# Designing a minibinder for MutT

The target is DNA mismatch repair protein MutT from Rhizobiaceae.

Target sequence: MRPNAHKVLIYATWREHLLVFDEPDFPDIDLQVPGGTMEPGESPEAAALREFAEETGLAPPTIVLPLATQDYRFTKNGRQICHRRHYFHVKLAGEQRETWLHLEMTPFSGGPPIRFRFFWLSQSEARNRLGYGMQDGLDLLQTQVARRRSAVARPSP

Starting binder: GAEEELEKLLKQLKEVLNQLQEKYKELKETSLEEEKKRQKIKQEIQDLRQKIVEIVLAIWEIIKNNNPPPKFKERLQKSIKRWKELMRKYAE

Backbone model:
């Protein structure tokens, strides 16, 4: 089945905590990681860099590390929808704020800016609270960490 | 009045965007090996972005509550477009 859209999802970690956000004005919206829709002609890596900077308000990361590409299927308004999700890891260094606001910068023609509230959760707490299947990215992240540990420990022939 | 405060906030927004642009340029010109300097610049960028958020929300509240001439909303939209363009330019 051809996907209806390509999405990027960014699992940004700082001191092993995961960056998440909610929408204080819309409490029914589930907790999420940063992400968004790829634009036509845009690589998944370019989309991840762009969406991370635009959505979080943080300075652009130097590197995004791909974790996986997986289809996410759900039903909306009686229709089956398939999003092809490109999962990325971003490791943040230095000091980070515990929480901050950023805006979905909607043109005033349709309504007020939407507030995104960013904060950090342990990965176990994020697994329990993330919506929209985004907890799956934590399994992908843990798999990638295990692969890195195995590669570093590999003895030289 | 409302219009005088809007003029003040829109001017302030333009100045903060100028400062943000200069900090993005400074970050781009700072060696990746200068970790402490880069971190300080990133914190300053975050501070400026938070101030922009505060100013935009303040302007929106005044526009919503006072229905001022359309030029004020148009100026806000121009500044928001500039902000998005800066983020795109320096995310690459």
């Amino acid at each position: 089945m051809r996907p209806n859209a390509h999405k990027v999802l960014i699992y940004a970690t700082w001191r092993e905590h995961l960056l998440v956000f909610d929408e204080p004005d819309f409490p029914d919206i589930d907790l999420q990681v940063p992400g968004g829709t790829m634009e036509p002609g845009e690589s998944p890596e370019a989309a991840a860099l762009r969406e991370f900077a635009e959505e979080t308000g943080l300075a652009p990361p130097t590197i995004v590390l791909p974790l996986a590409t997986q289809d996410y299927r759900f039903t909306k308004n009686g229709r089956q929808i398939c999003h092809r999700r490109h999962y990325f890891h971003v490791k943040l260094a230095g000091e980070q704020r515990e929480t901050w606001l950023h805006l979905e910068m909607t043109p005033f023609s349709g309504g007020p800016p939407i507030r995104f509230r960013f904060f950090w959760l342990s990965q176990s707490e994020a697994r329990n609270r993330l919506g929209y299947g985004m907890q799956d990215g934590l399994d992908l992240l843990q798999t990638q960490v295990a692969r890195r540990r195995s590669a570093v420990a590999r003895p030289s022939p | 009045g409302a219009e005088e405060e809007l003029e003040k906030l829109l001017k302030q927004l333009k100045e903060v965007l100028n400062q943000l642009q200069e900090k993005y340029k400074e970050l781009k010109e700072t060696s990746l090996e200068e970790e402490k300097k880069r971190q300080k610049i990133k914190q300053e960028i975050q501070d400026l972005r938070q101030k922009i958020v505060e100013i935009v929300l303040a302007i929106w509240e005044i526009i919503k509550n006072n229905n001022p001439p359309p030029k004020f909303k148009e100026r806000l939209q121009k500044s928001i477009k500039r902000w998005k363009e800066l983020m795109r330019k320096y995310a690459e």

None of these binders was made or assayed; all structures and binding effects are computed predictions.

## Contacts along the second and third helices

Q: Binder Leu76, in the third helix, rests against target Phe108. What does Leu76→Asn do?

A: The mutant is predicted to bind far worse than the starting design, which remains the incumbent, the best design so far. No reliable pose emerges, but a polar amide is probably a poor substitute for leucine against an aromatic ring.

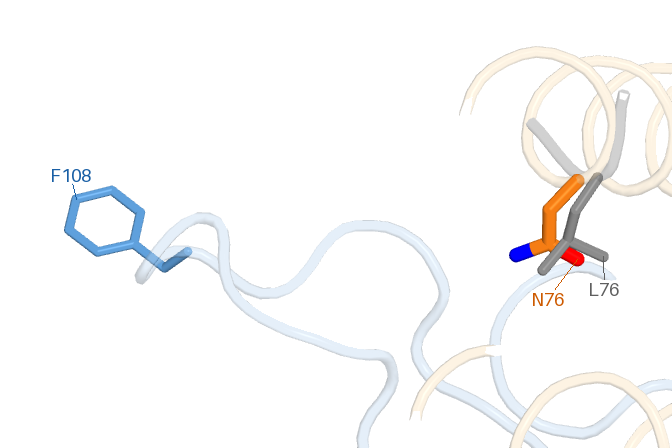
Leu76→Asn beside target Phe108, with the old side chain gray, the new one orange and the target blue. Each close-up shows one of several predicted models, with close polar atoms joined by dashes; a bond that most other predictions lack is treated as absent in the text.

Q: Binder Gln50, in the second helix, hydrogen-bonds to the backbone of target Leu101. How does Gln50→Arg fare?

A: It is predicted to be strongly deleterious, and the binder's placement becomes uncertain. Arginine may be too long to keep that bond, and would bring positive charge near target Arg97.

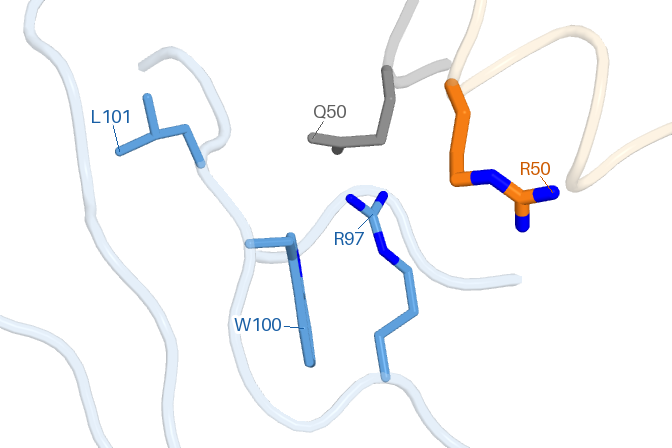
Gln50→Arg with target Arg97, Trp100 and Leu101.

Q: One turn away, binder Asp47 forms a salt bridge with target Arg97. What follows from Asp47→Arg?

A: The mutation is predicted to destabilize the complex greatly. There is no dependable pose to inspect, but reversing the charge presumably turns attraction into repulsion.

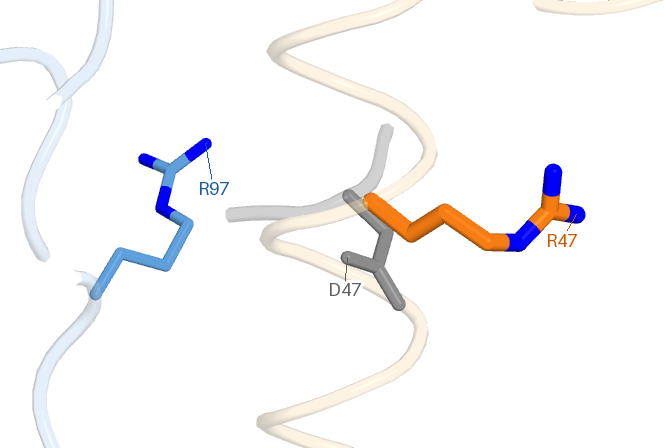
Asp47→Arg with target Arg97.

Q: Earlier in the second helix, binder Arg38 only grazes target Thr62. What about Arg38→Glu?

A: It is predicted to be neutral, so the incumbent stays. The glutamate makes no lasting target contact, which suggests that charge matters little at this fringe position.

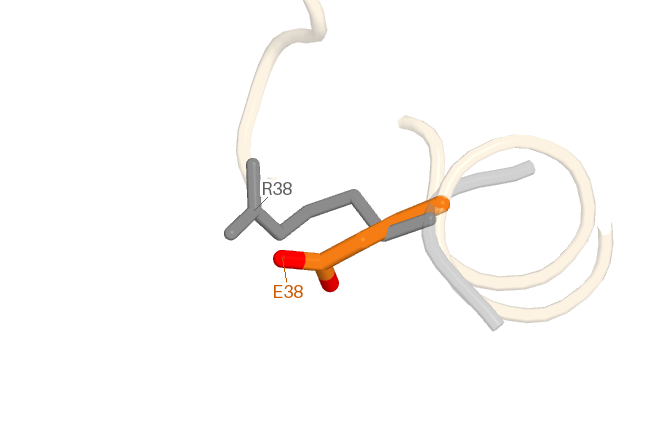
Arg38→Glu, with the old binder laid onto the new pose and no target residue close enough to draw.

Q: Binder Trp60, late in the second helix, lies against target Phe108, Gly111, Pro112 and Pro113. How does Trp60→Tyr compare?

A: Predicted binding is about the same, and tryptophan is retained. Tyrosine touches just the two prolines, while binder Leu32 gains a contact with target Thr62. The smaller aromatic ring seems to cover enough of this loop.

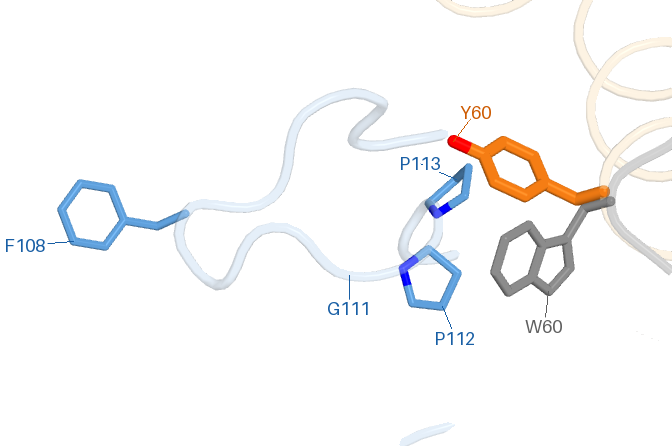
Trp60→Tyr with target Phe108, Gly111, Pro112 and Pro113.

Q: Just past the third helix, binder Ala91 sits against target Pro60. What is the effect of Ala91→Glu?

A: The mutant is predicted to bind much worse and has no trustworthy pose. A larger, charged side chain may fit poorly beside the proline, and nearby target Glu54 could repel it.

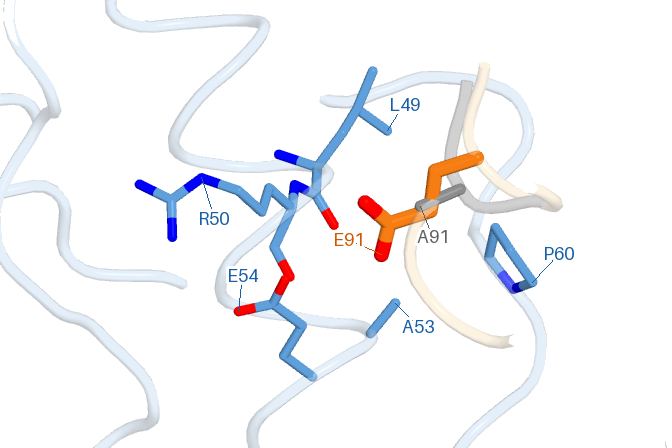
Ala91→Glu with target Leu49, Arg50, Ala53, Glu54 and Pro60.

## The target-facing side of the second helix

Q: Binder Lys42 leans on Ala59 in a target loop. What happens with Lys42→Ala?

A: This mutant is predicted to bind far better and becomes the incumbent. The alanine hardly reaches target Ala59, but binder Arg49 trades its hydrogen bonds to the backbone of target Gly57 and Leu58 for bonds to the Leu101 backbone and His102, despite approaching the like-charged Arg97. Removing the long lysine may let the helix settle more favorably.

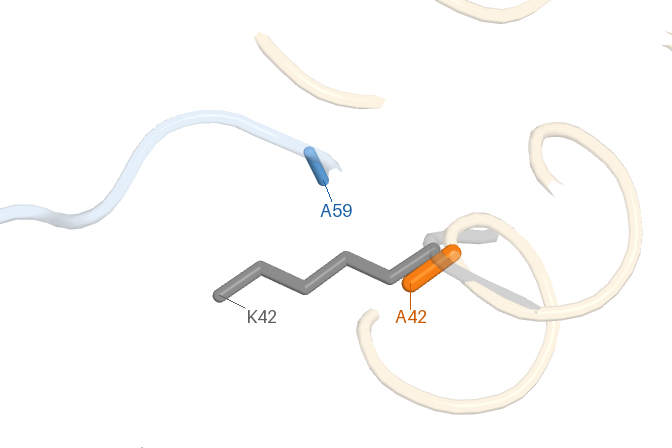
Lys42→Ala with target Ala59.

Q: Binder Val56 contacts Leu103 on a target strand. How does Val56→Met fare?

A: It is predicted to be strongly deleterious. The methionine meets target Met105 instead, and packing is lost between binder Arg49 and target His102 and between binder Arg88 and target Glu54. The longer side chain probably shifts the fit across the interface.

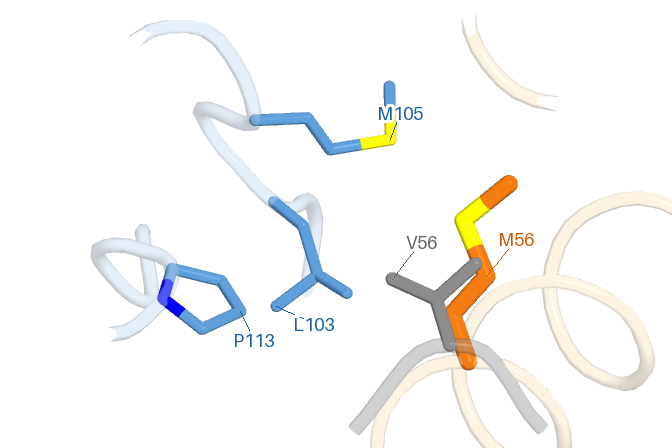
Val56→Met with target Leu103, Met105 and Pro113.

Q: In the incumbent, binder Gln46 lies against target Leu58. What does Gln46→Gly do?

A: It is predicted to destabilize the complex severely. Glycine only brushes target Arg97, and although a few contacts appear elsewhere, binder Arg49 loses its bonds to target Leu101 and His102. Lost packing and glycine's tendency to loosen helices may both contribute.

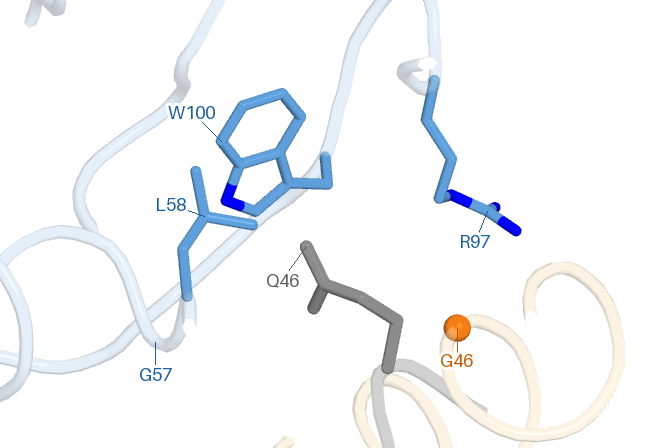
Gln46→Gly with target Gly57, Leu58, Arg97 and Trp100.

Q: Starting from that same glutamine against target Leu58, what does Gln46→Ser give?

A: Again the mutant is predicted to bind far worse, so glutamine stays. Serine scarcely reaches target Arg97, and binder Arg49 switches its backbone bond from target Leu101 to Gly57. Since both short replacements suffer, the likely shared cause is the loss of glutamine's reach.

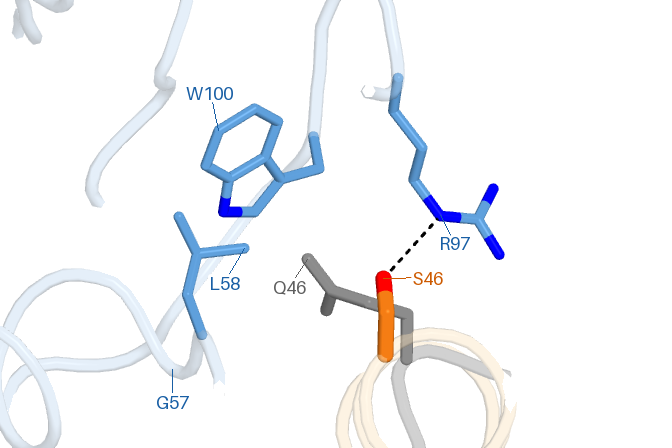
Gln46→Ser with target Gly57, Leu58, Arg97 and Trp100.

## Around the target's Trp100–Leu103 strand

Q: Binder Ile80, in the third helix, contacts target Met105 just beyond this strand. How does Ile80→Leu compare?

A: It is predicted to be beneficial and joins Ala42 in the incumbent. Leucine only skims Met105, while binder Tyr24, Ile45 and Gln46 gain contacts with target Pro60, Ala59 and Arg97, respectively. The local contact does not explain the gain; leucine's greater preference for helices might.

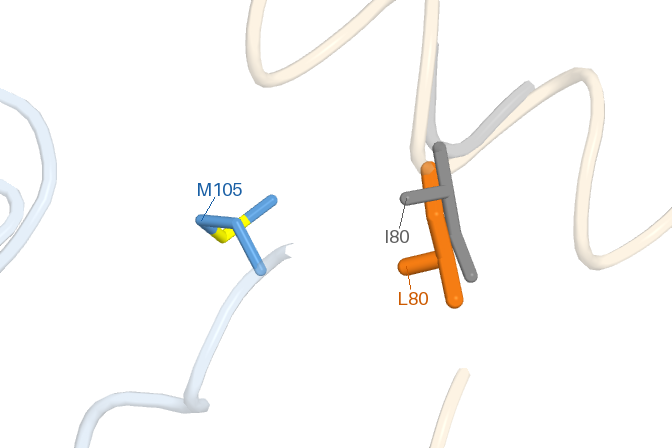
Ile80→Leu with target Met105.

Q: Binder Arg49, in the second helix, touches target Gly57, Trp100 and His102, hydrogen-bonds to the Leu101 backbone and lies near Arg97. What follows from Arg49→Leu?

A: The mutation is predicted to stabilize the complex and is carried forward. Leucine nestles against target Gly57 and Leu58, while binder Gln50 takes over the bond to Leu101 and contacts Trp100. The likely advantage is nonpolar packing without repulsion from target Arg97, with the backbone bond still supplied by a neighbor.

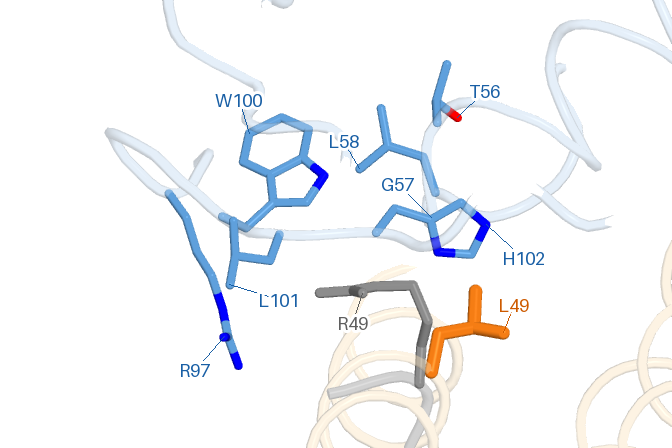
Arg49→Leu with target Gly57, Leu58, Arg97, Trp100, Leu101 and His102.

## The third helix and the binder's tail

Q: Glu92, the binder's last residue, has no persistent contact with the target. What does Glu92→Met do?

A: It is predicted to be neutral and is not kept. Methionine reaches target Ala46 and Leu49, while binder Val53 loses touch with target Leu101. These changes may cancel, or a contact from a mobile chain end may be worth little.

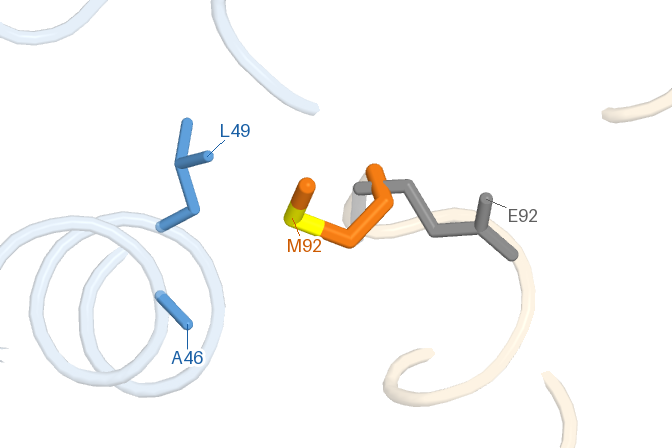
Glu92→Met with target Ala46 and Leu49.

Q: Binder Gln77, in the third helix, makes glancing contact with target Gly110. How does Gln77→Glu fare?

A: Predicted binding is essentially unchanged, and the incumbent stands. Glutamate rests against target Phe108, and binder Trp83 loses its contact with target Leu103. The side chains are similar in size and the new charge forms no salt bridge, which may explain the indifference.

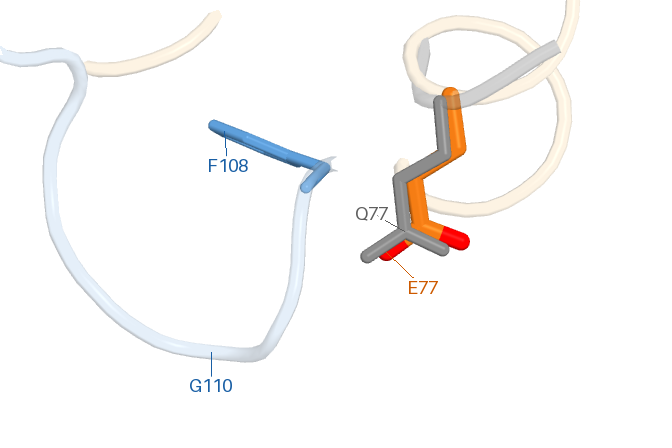
Gln77→Glu with target Phe108 and Gly110.

Q: Further along that helix, binder Trp83 spans target His102, Leu103 and Met105. What is the effect of Trp83→Tyr?

A: The mutant is predicted to bind worse. Tyrosine hydrogen-bonds to His102 and keeps Met105 but gives up Leu103. Despite some new contacts elsewhere, binder Leu27, Leu49 and Val53 part from target Pro60, Leu58 and Leu101, respectively. Tryptophan's broad surface appears to matter more here than an added hydrogen bond.

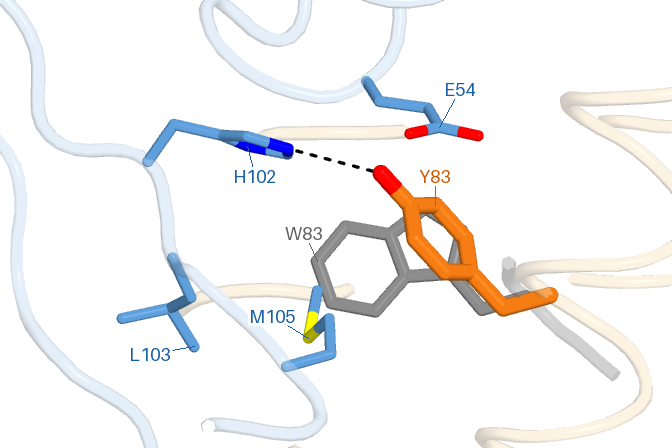
Trp83→Tyr with target Glu54, His102, Leu103 and Met105.

## The connecting loop and early second helix

Q: Binder Ser31, in the loop between the first two helices, makes no regular target contact. What about Ser31→Pro?

A: It is predicted to be neutral, and serine stays. Proline does not engage the target either, and the loop apparently tolerates its stiffer backbone.

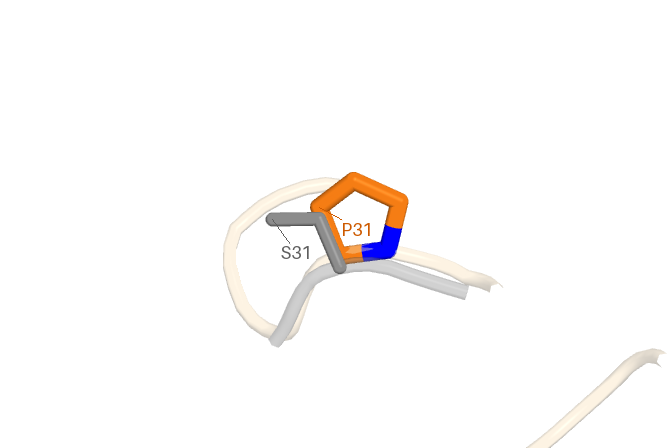
Ser31→Pro, with no target residue near enough to draw.

Q: Binder Ala42, in the second helix, lightly touches target Ala59. What happens with Ala42→Ile?

A: It is predicted to be strongly deleterious. Isoleucine does press against Ala59, and binder Lys84 and Met87 gain contacts, but binder Tyr24 and Leu27 lose target Pro60, and binder Leu32 loses target Thr62. Both lysine and isoleucine fare far worse than alanine here, suggesting that bulk, charged or not, hinders seating against this loop.

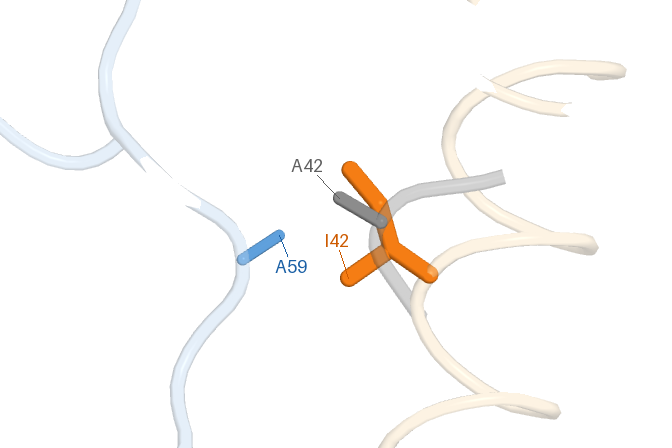
Ala42→Ile with target Ala59.

## The whole interface

The best design carries Lys42→Ala, Arg49→Leu and Ile80→Leu. It is predicted to bind far better than the start, with a confidently modelled interface.

Final binder: GAEEELEKLLKQLKEVLNQLQEKYKELKETSLEEEKKRQKIAQEIQDLLQKIVEIVLAIWEIIKNNNPPPKFKERLQKSLKRWKELMRKYAE

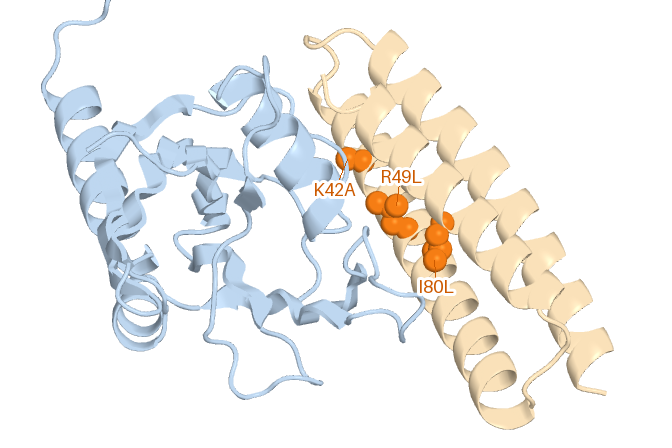
The final complex, with the target pale blue, the binder pale orange and the side chains that differ from the start as orange spheres.

Along the binder's second helix, the predictions favor a small residue at 42 beside target Ala59, glutamine's length at 46 against Leu58, and leucine at 49 against Gly57 and Leu58. They also favor an acid at 47 for target Arg97, glutamine at 50 for the Leu101 backbone, and compact valine at 56, which joins binder Val53 and Leu57 around target Leu103. At 60, either tryptophan or tyrosine covers target Pro112 and Pro113.

In the third helix and tail, they favor leucines at 76 and 80, tryptophan at 83 across target His102, Leu103 and Met105, and alanine over glutamate at 91. Binder Arg88 forms modelled salt bridges with target Glu39 and Glu54, though no mutant tests their worth. Binder positions 31, 38, 77 and 92 tolerate the substitutions tried.

The predictions disfavor bulk at binder position 42, very short residues at 46, methionine at 56, a polar amide at 76, a smaller ring at 83, and arginine at 47, 49 or 50, where it would lie near target Arg97.